# A nanobody against an Actinomycetes DUF1905 domain-containing protein

The starting design was a nanobody (VHH) seated across strands and loops of a DUF1905 domain-containing protein from Actinomycetes. All structures were computed rather than measured, so every effect on binding is a prediction.

Target sequence, possibly a single domain: MAGGTTSFEVTLVRWSGAGGWVFAPVPAEHAPEAAGPFGRVPVTATVDGRTWSTSVWRDRRAGWLLPVPARIRAGKDHGDPVTVAVEVDPTRR

Starting nanobody: QLQLVESGGGLVQAGGSMRLSCAASRNIGNYMAGWHRQAPGKQRELVAKIFDGSINYADSVKGRFTISRDNTKNTVYLQMNSLKVEDTAVYYCAATVVDEEPVYWGQGTQVTVSS

Predicted structure:
């Protein structure tokens, strides 16, 4: 049953830019097959049991990335492990 | 809510240079921003994007095009050097906030590269 959502564990990565965004890398087997503009796909994401609406982003260098806001990270940062699930939200563009 | 207006397009000879500008109606410093283009008969494609210092380019423009932004002017730029006839397209500015908003698009500006 390949259509279901499964969780995976990854390590958070902080980008070195001025904005300080923290991402969860999404392995290809858990990522969408196709992307919209900027490589964006809307998803419902769960990180460490916290669920919210967001998007995953295809980066040409780093692969698929899930931005994880501070309110979701609960104090975790670069180098900390998280459990992640993503599910494409076909109702959003 | 967010309006984007491109400028700087026009006619240029192959080998020439051109700078596109995209003015945003409000601060977009925390946005992913960039340029897509659509040539006649083709699908719209990403040309360049910038987010928080990370920059990605399409392979076809690497080394020739440079994206930058000036957050004090709410403006994103695309410097295009060594232009080729195949760069002819309508160029669209686009921007989005990484986790919450739709992609906003400008109206497009025509770039025509003549041989």

Numbering ran sequentially along each chain, without an antibody scheme. Target Phe38 was surrounded by binder Met32, His36, Leu46, Lys49, Ala94, Thr96 and Val103. Binder Phe51 in CDR2 and Val98 in CDR3 covered an aromatic patch formed by target Trp15, Trp21, Phe23 and Trp57. Binder Asp52 hydrogen-bonded to a glycine-rich target loop, and binder Asp59 formed a salt bridge with target Arg60.

## Design 1: p.Glu101Asp

With p.Glu101Asp in CDR3, the modelled interface improved greatly over the start. The glutamate had only grazed target Arg40, whereas the aspartate formed a salt bridge with target Arg92, suggesting that the shorter side chain placed its charge better. Elsewhere, binder His36 gained a hydrogen bond to the target Phe38 backbone, while binder Asn56 loosened from target Arg60. The mutation was carried forward.

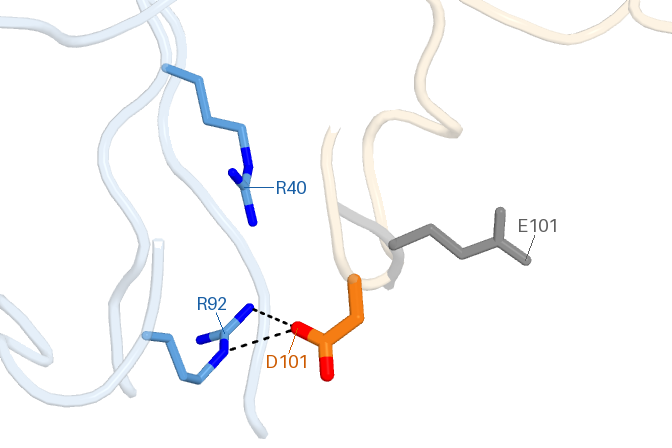
Binder p.Glu101Asp, with the old side chain in gray, the new one in orange, and target Arg40 and Arg92 in blue. Only one of the repeated predictions is pictured each time, with dashes for its possible hydrogen bonds; a bond that most other predictions lack is treated as absent in the text.

## Design 2: p.Asp99Tyr

The CDR3 mutation p.Asp99Tyr made the modelled interface deteriorate relative to the best design so far. The tyrosine kept the aspartate's contacts with target Trp21 and Pro67 and added Ala18, Phe23 and Trp57. However, the pose shifted, separating binder Met32 from target Trp57 and binder Leu46 from target Phe38. Accommodating the ring apparently cost more than it gained, and it was discarded.

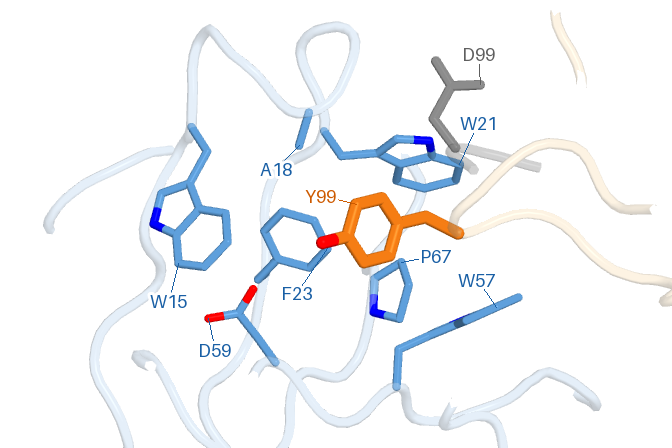
Binder p.Asp99Tyr near target Trp21, Phe23, Trp57 and Pro67, with the old binder overlaid on the new pose.

## Design 3: p.Asn56Glu

After p.Asn56Glu in CDR2, the modelled interface improved. The asparagine had scarcely reached target Asp59 and Arg60, but the longer glutamate lay against Arg60 and hydrogen-bonded to its backbone. This probably outweighed the nearby like charge of target Asp59. Design 3 became the best design so far.

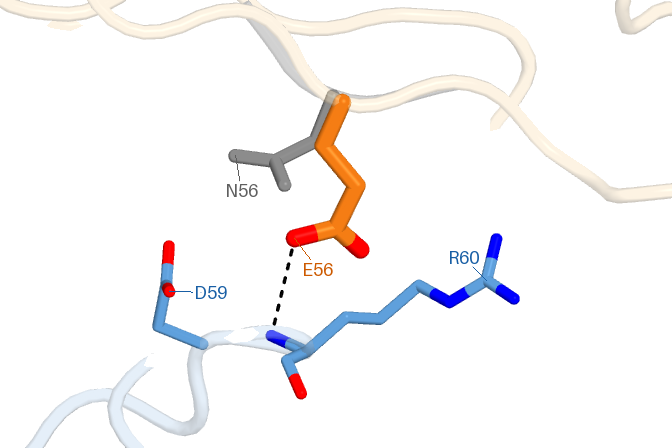
Binder p.Asn56Glu beside target Asp59 and Arg60.

## Design 4: p.Val98Leu

Introducing p.Val98Leu in CDR3 left the modelled interface essentially unchanged. Leucine preserved the valine's contacts with target Trp21, Trp57 and Pro67 and also reached Phe23. Meanwhile, binder Asp101 lost a salt bridge that it had made with target Arg40 in design 3, perhaps cancelling the gain. Design 3 was retained.

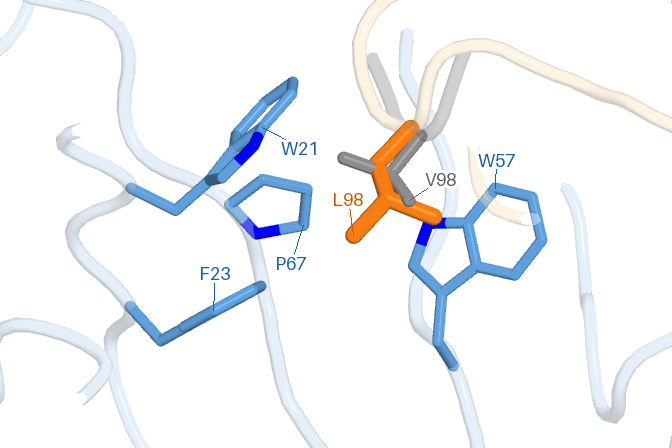
Binder p.Val98Leu among target Trp21, Phe23, Trp57 and Pro67.

## Design 5: p.Asp99Tyr

When p.Asp99Tyr was made with binder Glu56 present, the modelled interface deteriorated sharply. The ring again reached beyond target Trp21 and Pro67 to Ala18, Phe23 and Trp57, and the pose again shifted. Binder His36 and Leu46 lost interactions with target Phe38, as did binder Met32 with target Trp57, which probably drove the decline. The mutation was dropped.

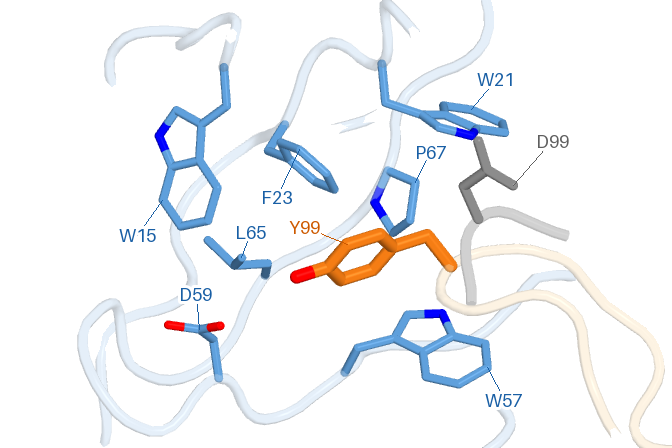
Binder p.Asp99Tyr near target Trp21, Phe23, Trp57 and Pro67, with the old binder superimposed on the new pose.

## Design 6: p.Ser54Tyr

With p.Ser54Tyr in CDR2, the modelled interface deteriorated greatly. Serine had rested against target Trp15, and tyrosine additionally touched target Asp59 and Arg61. Binder Lys62 now approached the like-charged target Arg60, and binder Val97 left target Trp21. These indirect changes may have outweighed the added contacts, and serine stayed.

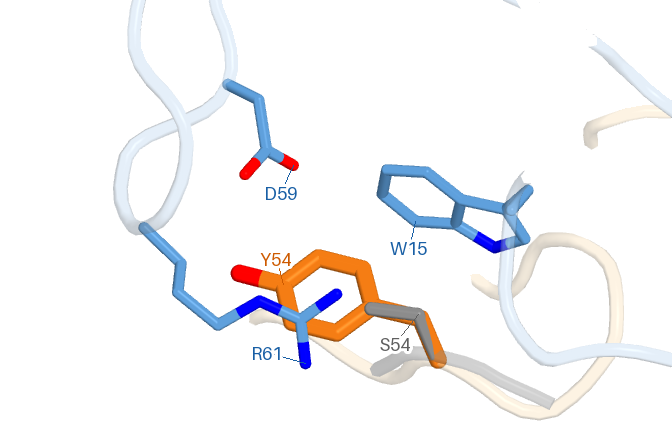
Binder p.Ser54Tyr with target Trp15, Asp59 and Arg61.

## Design 7: p.Asp52Tyr

The CDR2 mutation p.Asp52Tyr caused the modelled interface to deteriorate and was not kept. Aspartate had contacted target Trp15 and Gly17 and hydrogen-bonded to the backbone of Ala18 and Gly19, whereas tyrosine merely leaned on the latter pair. Binder Gly53 gained a backbone hydrogen bond with target Gly17, but binder Phe51 lost target Trp15 and Phe23. A compact carboxylate seemed better suited to this loop.

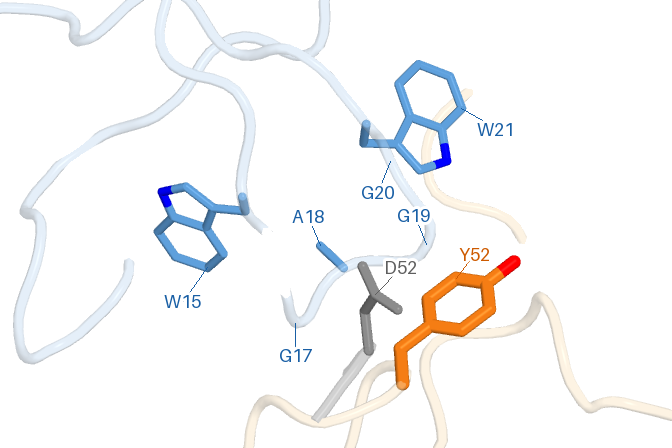
Binder p.Asp52Tyr at the target loop containing Gly17, Ala18 and Gly19.

## Design 8: p.Lys49Met

Following p.Lys49Met in CDR2, the modelled interface deteriorated severely. Methionine still lay against target Phe38 but could not reproduce the lysine's hydrogen bond to that residue's backbone. This pointed to the charged amino group as the important feature, and lysine was retained.

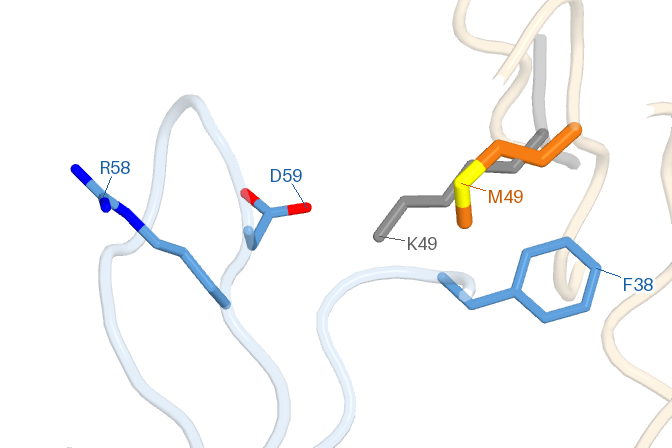
Binder p.Lys49Met with target Phe38, Arg58 and Asp59.

## Design 9: p.Asp99Leu

With p.Asp99Leu in CDR3, the modelled interface deteriorated sharply. Aspartate had touched target Trp21 and Pro67, but the leucine variant could not be placed reliably, leaving no new contacts to interpret. Like tyrosine, leucine removed the negative charge, a possible common cause. It was discarded.

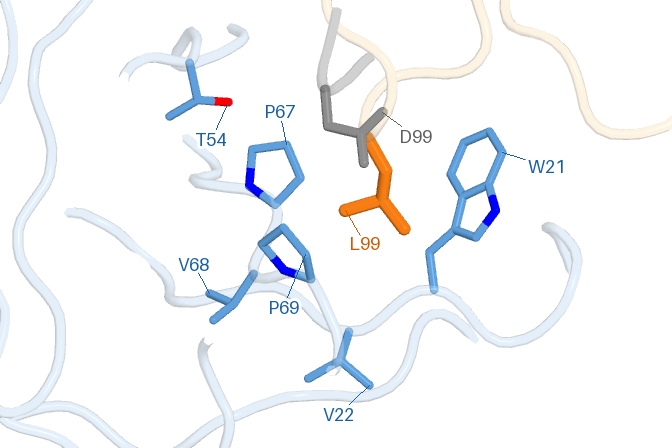
Binder p.Asp99Leu with target Trp21, Thr54, Pro67 and Pro69.

## Design 10: p.Asn30Gly + p.Glu56Asn

Combining p.Asn30Gly in CDR1 with the CDR2 reversion p.Glu56Asn made the modelled interface deteriorate. Binder position 30 only brushed target Trp21 before and after. Binder Asn56 still touched target Arg60 but lacked the glutamate's hydrogen bond to its backbone. The result agreed with design 3, although a contribution from the glycine could not be excluded. Neither mutation was kept.

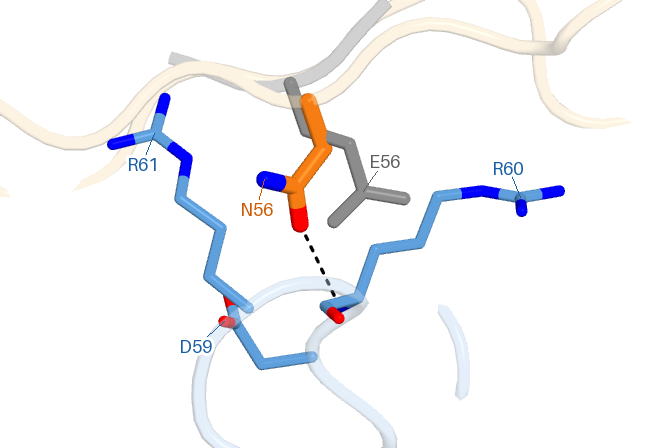
Binder p.Glu56Asn beside target Asp59, Arg60 and Arg61.

## Design 11: p.Val97Trp

After p.Val97Trp in CDR3, the modelled interface deteriorated greatly. Valine had sat against target Trp21, whereas the tryptophan variant yielded no trustworthy pose. Excess bulk was a plausible cause that contacts could not confirm, and valine stayed.

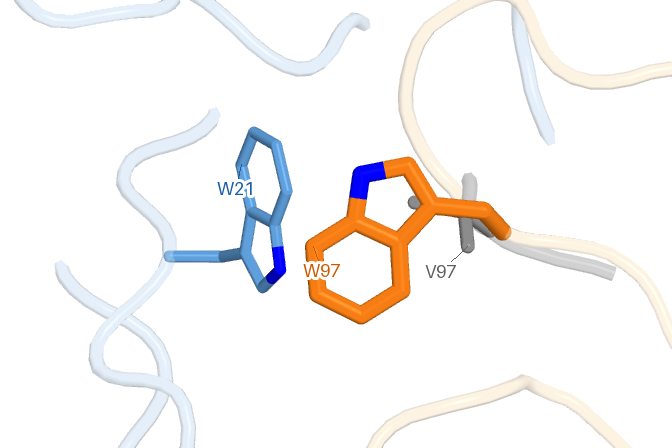
Binder p.Val97Trp with target Trp21.

## Design 12: p.Ala95Phe

The CDR3 mutation p.Ala95Phe made the modelled interface deteriorate severely and was set aside. Alanine had been marginally in touch with target Phe38. Phenylalanine found no consistent target partner, and the binder adopted a different pose, perhaps because the ring disturbed the base of CDR3.

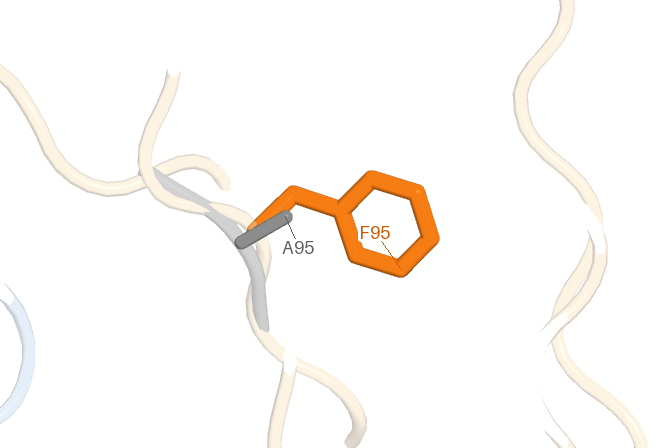
Binder p.Ala95Phe, with the old binder overlaid on the new pose.

## Design 13: p.Ala94Leu

With p.Ala94Leu at the start of CDR3, the modelled interface deteriorated. Both side chains contacted target Phe38, but with leucine that residue lost its backbone hydrogen bond to binder His36 and its contact with binder Val103. The larger group probably crowded the pocket, and alanine was retained.

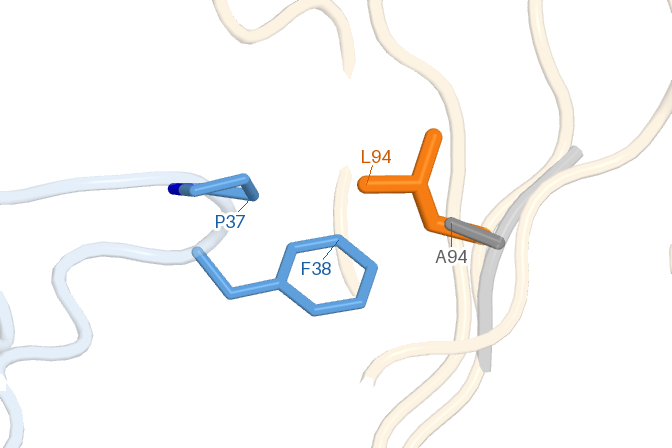
Binder p.Ala94Leu next to target Pro37 and Phe38.

## Design 14: p.Asp52Gln

On introducing p.Asp52Gln in CDR2, the modelled interface deteriorated. Glutamine only skimmed target Trp15, Gly19, Gly20 and Trp21, without the aspartate's hydrogen bonds to the Ala18 and Gly19 backbone. As with tyrosine, a longer neutral side chain seemed unable to grip the loop in the same way. The mutation was dropped.

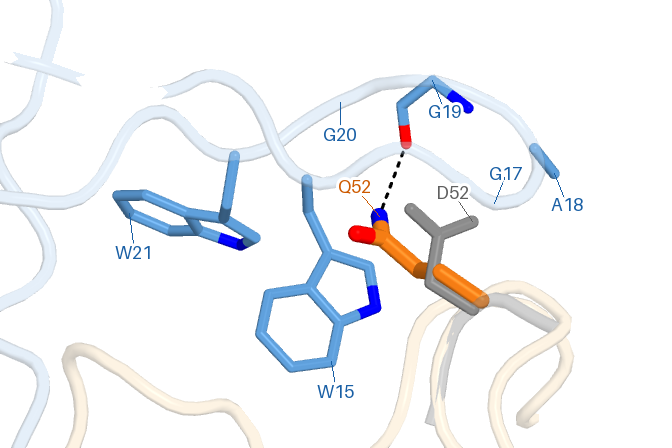
Binder p.Asp52Gln near target Trp15, Ala18, Gly19 and Trp21.

## Design 15: p.Val98Leu + p.Val103Ile

Together, p.Val98Leu + p.Val103Ile in CDR3 improved the modelled interface. Binder Leu98 again added target Phe23, while binder Ile103 kept the valine's contacts with target Phe38 and Arg40 and added Pro37. Binder Asn30 gained a hydrogen bond to target Trp21, and binder Asp101 lost its salt bridge to target Arg40. Because p.Val98Leu alone had been neutral, the isoleucine's extra reach probably made the difference, either independently or together with the leucine. This became the best design so far.

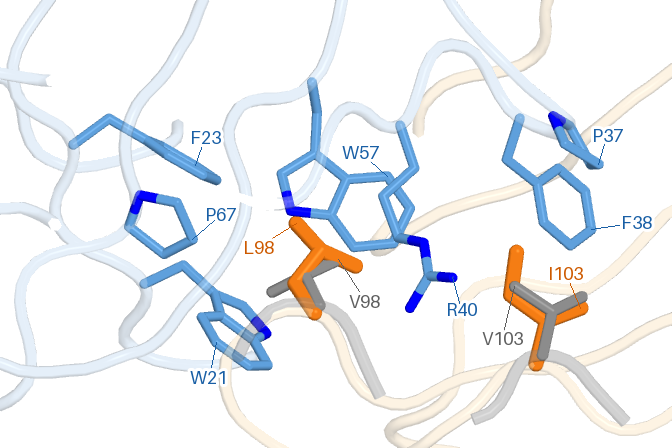
Binder p.Val98Leu + p.Val103Ile with target Trp21, Phe23, Pro37, Phe38, Arg40 and Trp57.

## Design 16: p.Tyr57Val

With p.Tyr57Val in CDR2, the modelled interface stayed about level. Tyrosine had only grazed target Arg60, and valine made no lasting target contact, consistent with a peripheral position. Binder Asp101 regained its salt bridge with target Arg40 without evident benefit. The mutation was not adopted.

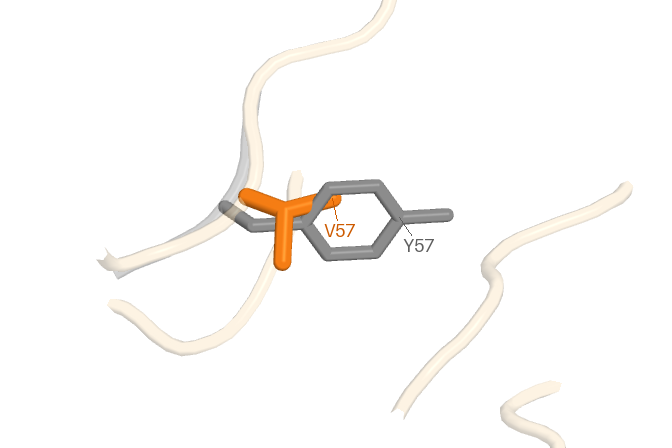
Binder p.Tyr57Val in close-up.

## Design 17: p.Ala58Leu

The CDR2 mutation p.Ala58Leu made no appreciable difference to the modelled interface. Alanine had lain at the fringe of target Arg60, and leucine engaged nothing on the target consistently, so its extra surface apparently went unused. Alanine stayed.

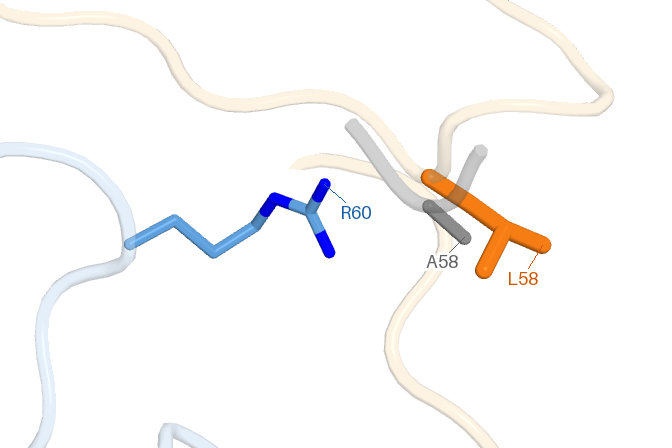
Binder p.Ala58Leu with target Arg60.

## Final design: p.Asn56Glu + p.Val98Leu + p.Glu101Asp + p.Val103Ile

Design 15 was the best overall, with a confidently modelled interface that had improved greatly over the start.

Final nanobody: QLQLVESGGGLVQAGGSMRLSCAASRNIGNYMAGWHRQAPGKQRELVAKIFDGSIEYADSVKGRFTISRDNTKNTVYLQMNSLKVEDTAVYYCAATVLDEDPIYWGQGTQVTVSS

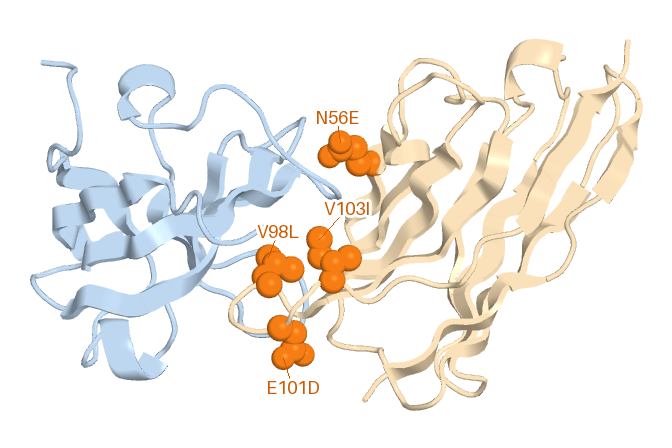
The whole final complex, with the target in pale blue, the binder in pale orange and side chains differing from the start as orange spheres.

## What this target wanted from a binder

The predictions favored a close-fitting pocket around target Pro37 and Phe38, including binder His36, Leu46, a small Ala94, an aliphatic Ile103 and Lys49, whose amino group finally paired with target Asp59. The target's aromatic patch was covered by hydrophobic binder Phe51, Val97 and either valine or leucine at 98. Acidic binder residues were favored at specific sites: Asp52 against the glycine-rich loop, Glu56 against target Arg60, Asp99 beside target Trp21, and aspartate over glutamate at 101, although its salt bridges came and went.

The predictions disfavored bulky replacements at binder positions 54, 94, 95 and 97, and neutral replacements at 49, 52 and 99, while the changes tried at 57 and 58 mattered little. Overall, they favored modest changes in reach that left the contacts around target Phe38 intact.